Interviewer: What chemical problem does this site on the bacterial DUF433 domain-containing protein pose?

Designer: It mixes hydrophobic side chains, spread over strands and helices, with acidic and polar groups. A binder has to cover the greasy parts without stranding a charge or hydrogen-bonding group away from water. Every structure and effect here is computed, by comparing predicted interfaces, and none is measured.

Interviewer: The target sequence is: MSISIVAEPAPLTVDADGVIRVGGTRVTLDTIVAAFLDGATAEEIAQQYPSLDLADIYAAISYYLRHRPEVEAYLQQRRRLAEEVRRENERRFAPHGVRARLLARRQRRG

The starting nanobody is: QVQLVESGGGLVQAGGSLRLSCAASGSIANALILGWYRQAPGKQRELVAAIILRDPINYADSVKGRFTLSRDNAKNTVYLQMNSLKPEDTAVYYCNVQLERRYWGQGTQVTVSS

In silico complex, binder last:
Amino acid sequence: MSISIVAEPAPLTVDADGVIRVGGTRVTLDTIVAAFLDGATAEEIAQQYPSLDLADIYAAISYYLRHRPEVEAYLQQRRRLAEEVRRENERRFAPHGVRARLLARRQRRG
Amino acid sequence: QVQLVESGGGLVQAGGSLRLSCAASGSIANALILGWYRQAPGKQRELVAAIILRDPINYADSVKGRFTLSRDNAKNTVYLQMNSLKPEDTAVYYCNVQLERRYWGQGTQVTVSS
């Protein structure tokens, strides 16, 4: 027998902003997990994202299923960061936000 | 809340070695991502090395084979062993630990002279 059983690492990388991407592509772990939880098969995901190898999609899903607490915490952190960026943009550019208007007045007047 | 304190930076001649340490004030055993970033003067912060969800270690191409990332969960410490240092490795090195949120150290200066 010439087959060696070796654990293969998940095809995940992290970019400079702390975003986990899959298979050496720009597609995020967030995207794969969200599609999976919405009921998409790995094959359907591969058709939506042609840059992804099907094996890498299956590996990412398998990794999620084996590490749900860690991946879900990561995804929650990602959502919190996105929400914080949205709030900051609303404070700077929204004309009628009551909370943002009050904060802007206090910061300017001291 | 987790505080991160880097140490081990300094001035070293090209070809030399340094070992950076990042001590965390709380447990890092369940960290989602942990590693090191660096920022040279006038440049954007870039990834040096990270452990992603325990596996695999992700190294910048410019440091592969020279730098080694490791962790000691019992001591809540992350290490970066830097060998064969080059002047272009000169930067402030920052520890990053991603738990329920992202935690950053204040940085340690590494200066590699010719």

Numbering runs sequentially along each chain, with no antibody scheme. How do the two meet?

Designer: The binder's CDR1 lies against the target's V14, I20, A73 and Y74. CDR2 spans the strand from L12 to V14 and reaches Y63 and E70, while CDR3 hydrogen-bonds to D17 and Q77. Mutations are always in the binder, and each mutant is compared with the baseline, the best design so far.

Interviewer: Does N58Q, in CDR2, strengthen predicted binding?

Designer: Yes, it does. N58 rests only on the target's T13. Glutamine, one methylene longer, also reaches V14 and hydrogen-bonds to its backbone, so the extra reach probably helps. Elsewhere the binder gains some packing, though its Q98 loses the hydrogen bond to Q77. N58Q joins the baseline.

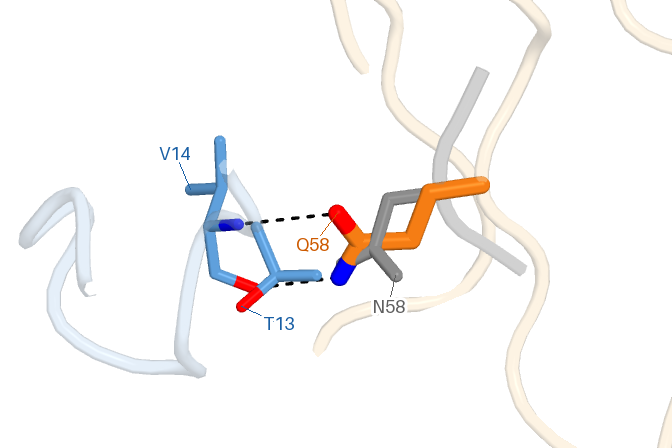
N58Q beside target T13 and V14, with the old side chain gray, the new one orange and target residues blue. These views use one predicted model apiece and draw its polar contacts as dashes; the description keeps to bonds found in a majority of the models.

Interviewer: Does L53K, also in CDR2, make the binder less effective in the model?

Designer: Yes, much less. Leucine lies against the target's Y63, H67 and E70. With lysine the complex cannot be placed reliably, so there are no new contacts to explain the loss. This baseline may depend on leucine's hydrophobic packing. L53 stays.

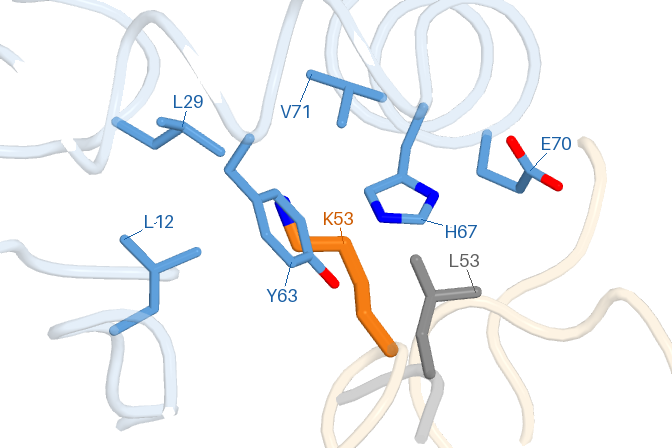
L53K overlaid on the baseline pose, near target Y63, H67 and E70.

Interviewer: Is the L53I mutant predicted to bind more strongly?

Designer: No, it appears to bind more weakly. Isoleucine keeps the target's Y63 and E70, trades H67 for V71 and makes a backbone hydrogen bond to Y63, while the binder's I52 loses Y63. That exchange doesn't clearly explain the decline, but being hydrophobic seems insufficient here. We keep leucine.

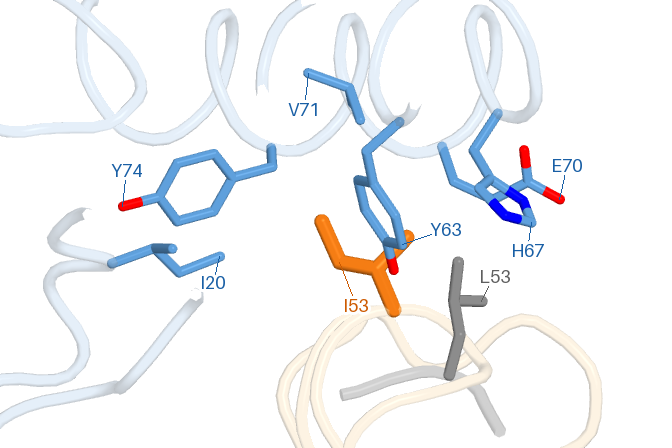
L53I with target Y63, H67, E70 and V71.

Interviewer: I need a binder at least as good as the baseline. Does R101T, in CDR3, clear that bar?

Designer: Yes, it is predicted to match it. Arginine and threonine both only graze the target's Q77 and R80, which probably explains why size and charge matter so little. With nothing gained, the baseline is unchanged.

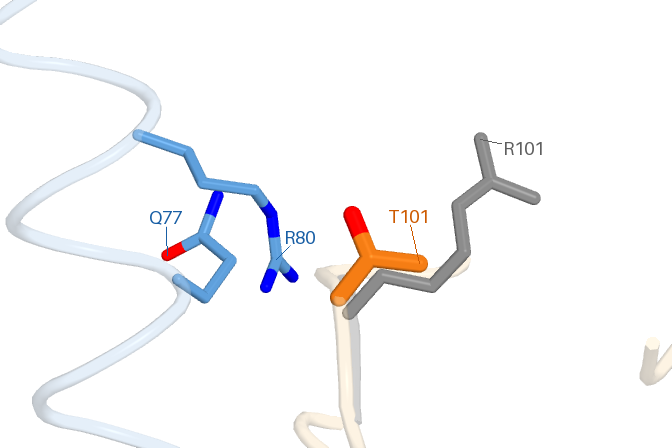
R101T near target Q77 and R80.

Interviewer: Does I52W, in CDR2, strengthen modelled binding?

Designer: No, it gets far weaker. I52 nestles among the target's L12, T13, V14, I20 and Y63. The tryptophan mutant has no dependable pose, and I infer that its broad rings fit poorly where a compact side chain sits. Isoleucine stays.

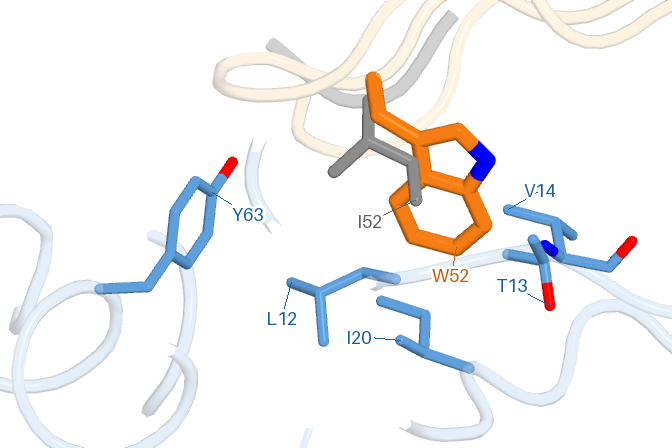
I52W superimposed on the baseline pose, among target L12, T13, V14, I20 and Y63.

Interviewer: Do L32G and I33V together, in CDR1, make the binder less effective?

Designer: Yes, far less, by prediction. L32 covers the target's I20, E70, V71 and Y74, whereas glycine holds no lasting contact. Valine retains I33's contacts with V14 and I20. The binder shifts, and a new salt bridge from its R54 to E70 doesn't rescue it. I suspect the missing leucine, but the mutations aren't separated. Neither is kept.

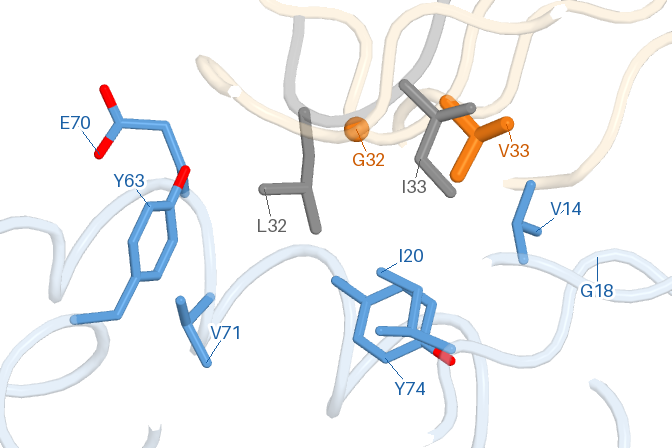
L32G and I33V with target V14, I20, E70, V71 and Y74.

Interviewer: Is the mutant with N30H in CDR1 and I52P in CDR2 predicted to bind more strongly?

Designer: No, it appears much weaker, with no trustworthy pose. N30 only brushes the target's E70, while I52 is central to the hydrophobic patch. Proline could both remove packing and distort the loop, though this pair can't establish that. Both are dropped.

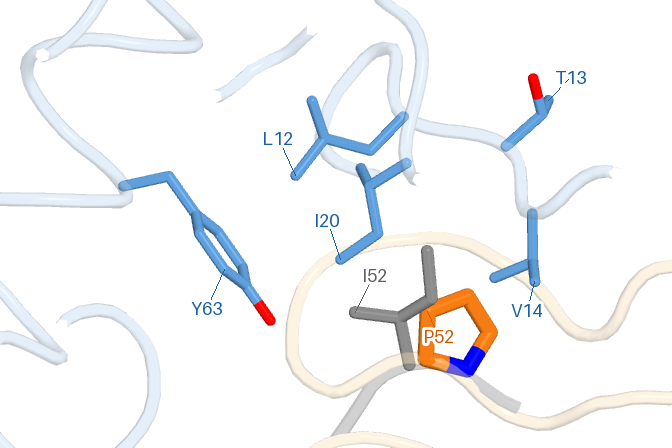
I52P placed on the baseline pose, near target L12, V14, I20 and Y63.

Interviewer: Does R102S, in CDR3, at least equal the baseline?

Designer: No, the prediction falls far short. Arginine hydrogen-bonds to the backbone of the target's D17. Serine loses that bond and merely skims Q77, so a long hydrogen-bond donor seems valuable here. R102 stays.

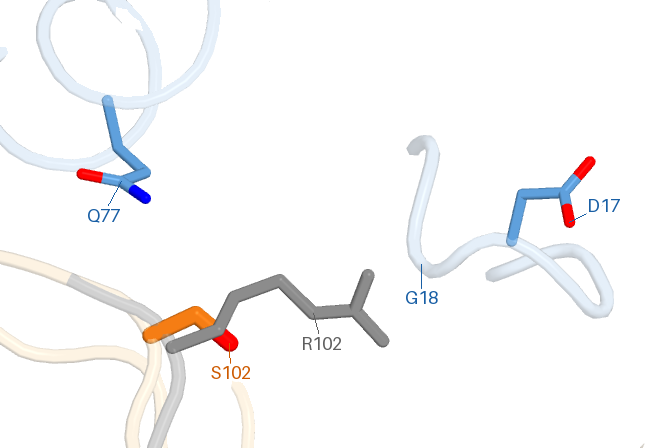
R102S with target D17, G18 and Q77.

Interviewer: Does Q58E strengthen computed binding?

Designer: No, it weakens it greatly, and the pose becomes uncertain. Q58 lies on the target's T13 and V14 and hydrogen-bonds to the V14 backbone. Glutamate has nearly the same shape but cannot donate a hydrogen bond, and it brings negative charge near the target's D15. Either could hurt. Glutamine remains.

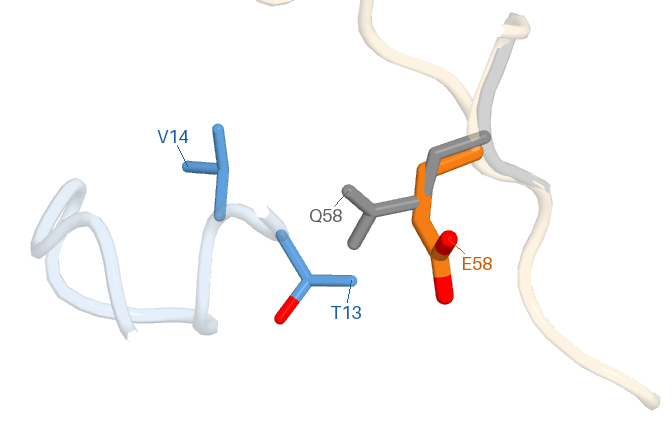
Q58E overlaid on the baseline pose, beside target T13 and V14.

Interviewer: Does D55L, in CDR2, make the binder less effective?

Designer: No, it is predicted to be far more effective. Aspartate hardly reaches the target's A10 and Y63, while leucine settles against P9, A10, L12 and Y63. That largely nonpolar surface probably suits a hydrocarbon much better than a charge. Nearby, the binder's I52 and L53 give up packing on Y63, but L32 gains it, L53 makes a backbone hydrogen bond to it, and R54 meets H67. D55L enters the baseline.

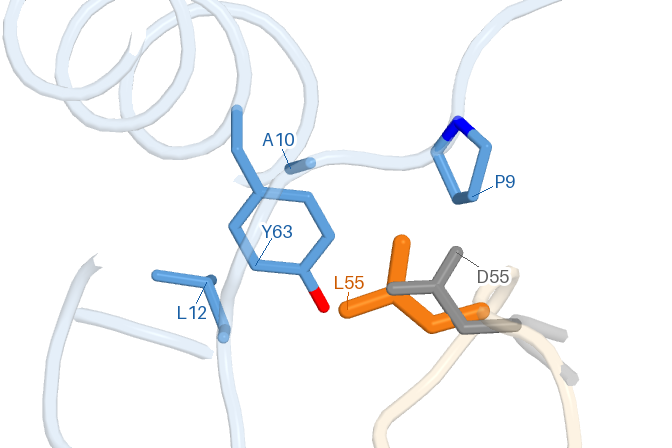
D55L with target P9, A10, L12 and Y63.

Interviewer: Is the CDR3 mutant Q98M predicted to bind more strongly?

Designer: No, it appears far weaker. Glutamine touches the target's Y74 and Q77, and methionine keeps only Y74. The binder's L32 also loses I20, Y63 and E70, despite gaining A73. The polar amide may suit this spot and help position CDR1. Q98 stays.

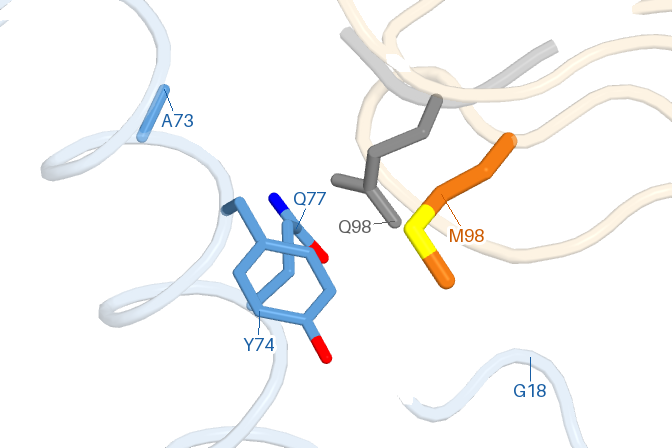
Q98M near target A73, Y74 and Q77.

Interviewer: Does I52Y with R54K, both in CDR2, meet the baseline's standard?

Designer: No, it is predicted to miss by a wide margin. Tyrosine retains isoleucine's partners and hydrogen-bonds to the target's L12 backbone. Position 54 leaves H67 for a salt bridge with E70. Yet the binder's L32 again loses I20, Y63 and E70. The new polar bonds may not repay that packing, though I can't assign the loss to either mutation. Neither is retained.

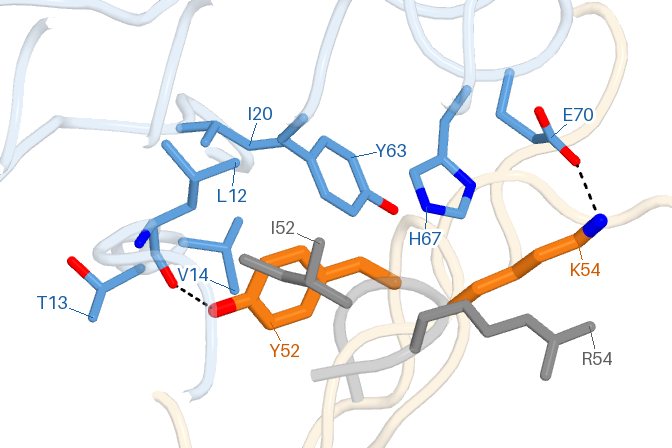
I52Y and R54K with target L12, V14, I20, H67 and E70.

Interviewer: Does L53K together with R101H strengthen predicted binding?

Designer: Yes, it strengthens it. Lysine gives up leucine's contact with the target's H67, keeps the Y63 backbone hydrogen bond and E70 packing, and adds a salt bridge to E70. Histidine, like arginine, only grazes Q77 and R80. The salt bridge is a plausible cause, but it isn't isolated. L53K alone fares badly on the earlier baseline, so context matters: perhaps L55 now supplies enough hydrophobic anchoring, or H101 contributes. Both mutations join the baseline.

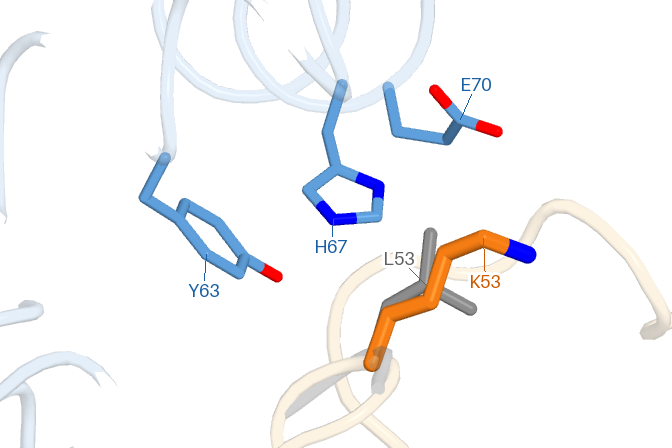
L53K with target Y63, H67 and E70.

Interviewer: Does I52M make the modelled binder less effective?

Designer: Yes, less effective. Methionine keeps the target's L12, V14 and I20 and trades T13 for Y63. The binder's L32 loses I20, and its Q58 stops packing against V14. A flexible chain seems to support its neighbors less well than branched isoleucine, which we keep.

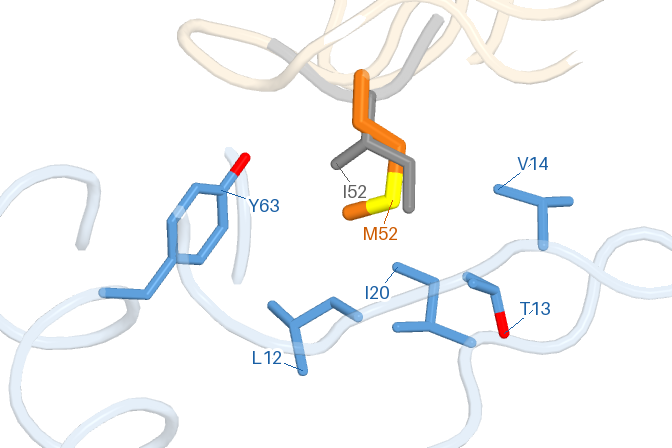
I52M among target L12, T13, V14, I20 and Y63.

Interviewer: Is the I52H mutant predicted to bind more strongly?

Designer: No, it appears much weaker, and no reliable pose emerges. A flat, polar ring is probably a poor substitute for isoleucine against the target's L12, V14 and I20. The baseline stands.

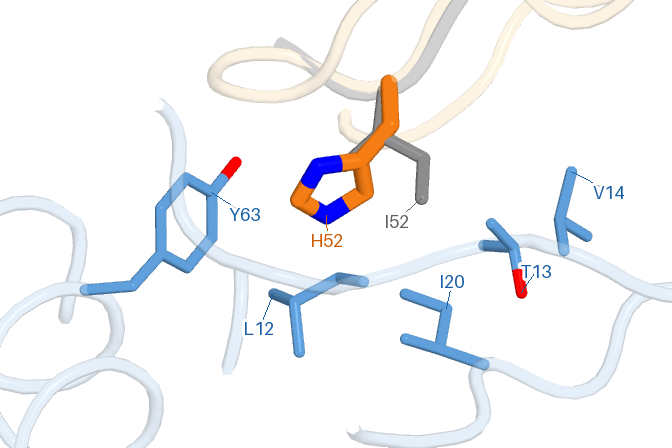
I52H superimposed on the baseline pose, near target L12, V14 and I20.

Interviewer: Is L32E with R102M at least as good as the baseline?

Designer: No, it is predicted to fall well short, without a convincing pose. L32 covers the target's I20, Y63, E70, V71 and Y74, so glutamate would put a charge on a greasy surface beside another acid. Methionine cannot reproduce R102's side-chain hydrogen bonding at D17. Either could be responsible, and both are discarded.

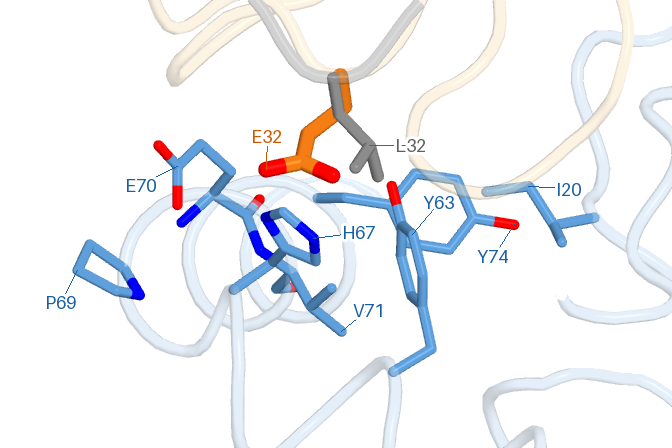
L32E placed on the baseline pose, near target I20, Y63, E70, V71 and Y74.

Interviewer: Does N30F, in CDR1, strengthen computed binding?

Designer: No, it stays about the same. Phenylalanine, like asparagine, scarcely touches the target's E70, so the ring apparently finds little to cover. The binder's Q58 loses its V14 packing with no clear cost. N30 stays.

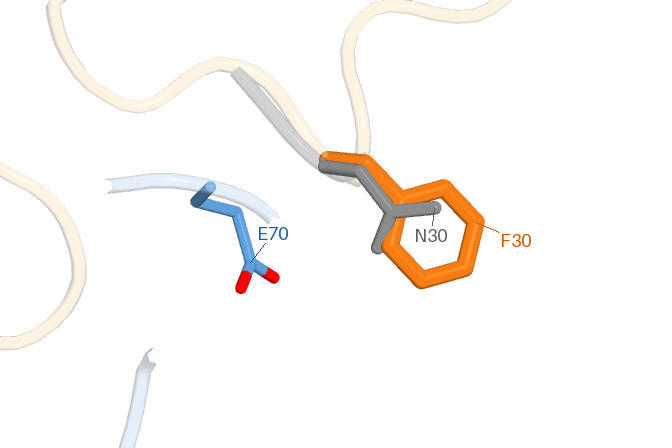
N30F near target E70.

Interviewer: Which design comes out best overall?

Designer: The one carrying L53K, D55L, N58Q and R101H. It has a confidently modelled interface and is predicted to bind far better than the start. Its sequence is: QVQLVESGGGLVQAGGSLRLSCAASGSIANALILGWYRQAPGKQRELVAAIIKRLPIQYADSVKGRFTLSRDNAKNTVYLQMNSLKPEDTAVYYCNVQLEHRYWGQGTQVTVSS

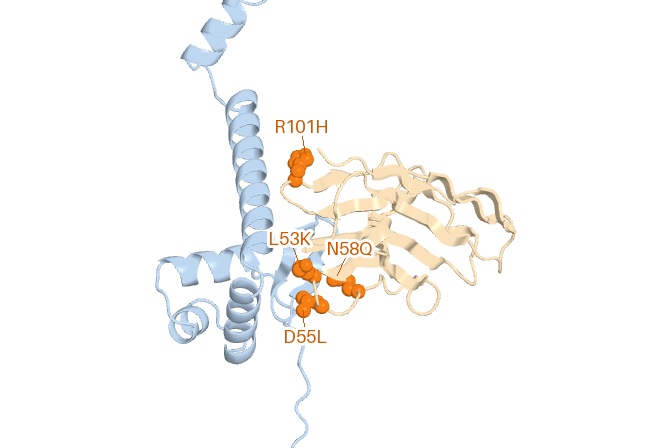
The final complex, with the target pale blue, the binder pale orange and side chains that differ from the start as orange spheres.

Interviewer: What does this target want from a binder?

Designer: The predictions favor aliphatic side chains over its hydrophobic surface: the binder's I52 on L12, V14 and I20, L55 on P9, A10, L12 and Y63, and L32 with I33 bridging strand and helix. Around them they favor well-placed polar residues: Q58 at the V14 backbone, R102 at the D17 backbone and Q98 beside Y74. K53 facing E70 is favored only in the company of L55 and H101. Positions 30 and 101 seem tolerant.

They disfavor rings or methionine at 52, an acid at 55 or 58, methionine at 98, serine at 102 and probably shrinking or charging 32. An added salt bridge or hydrogen bond doesn't appear to compensate for disturbed hydrophobic packing.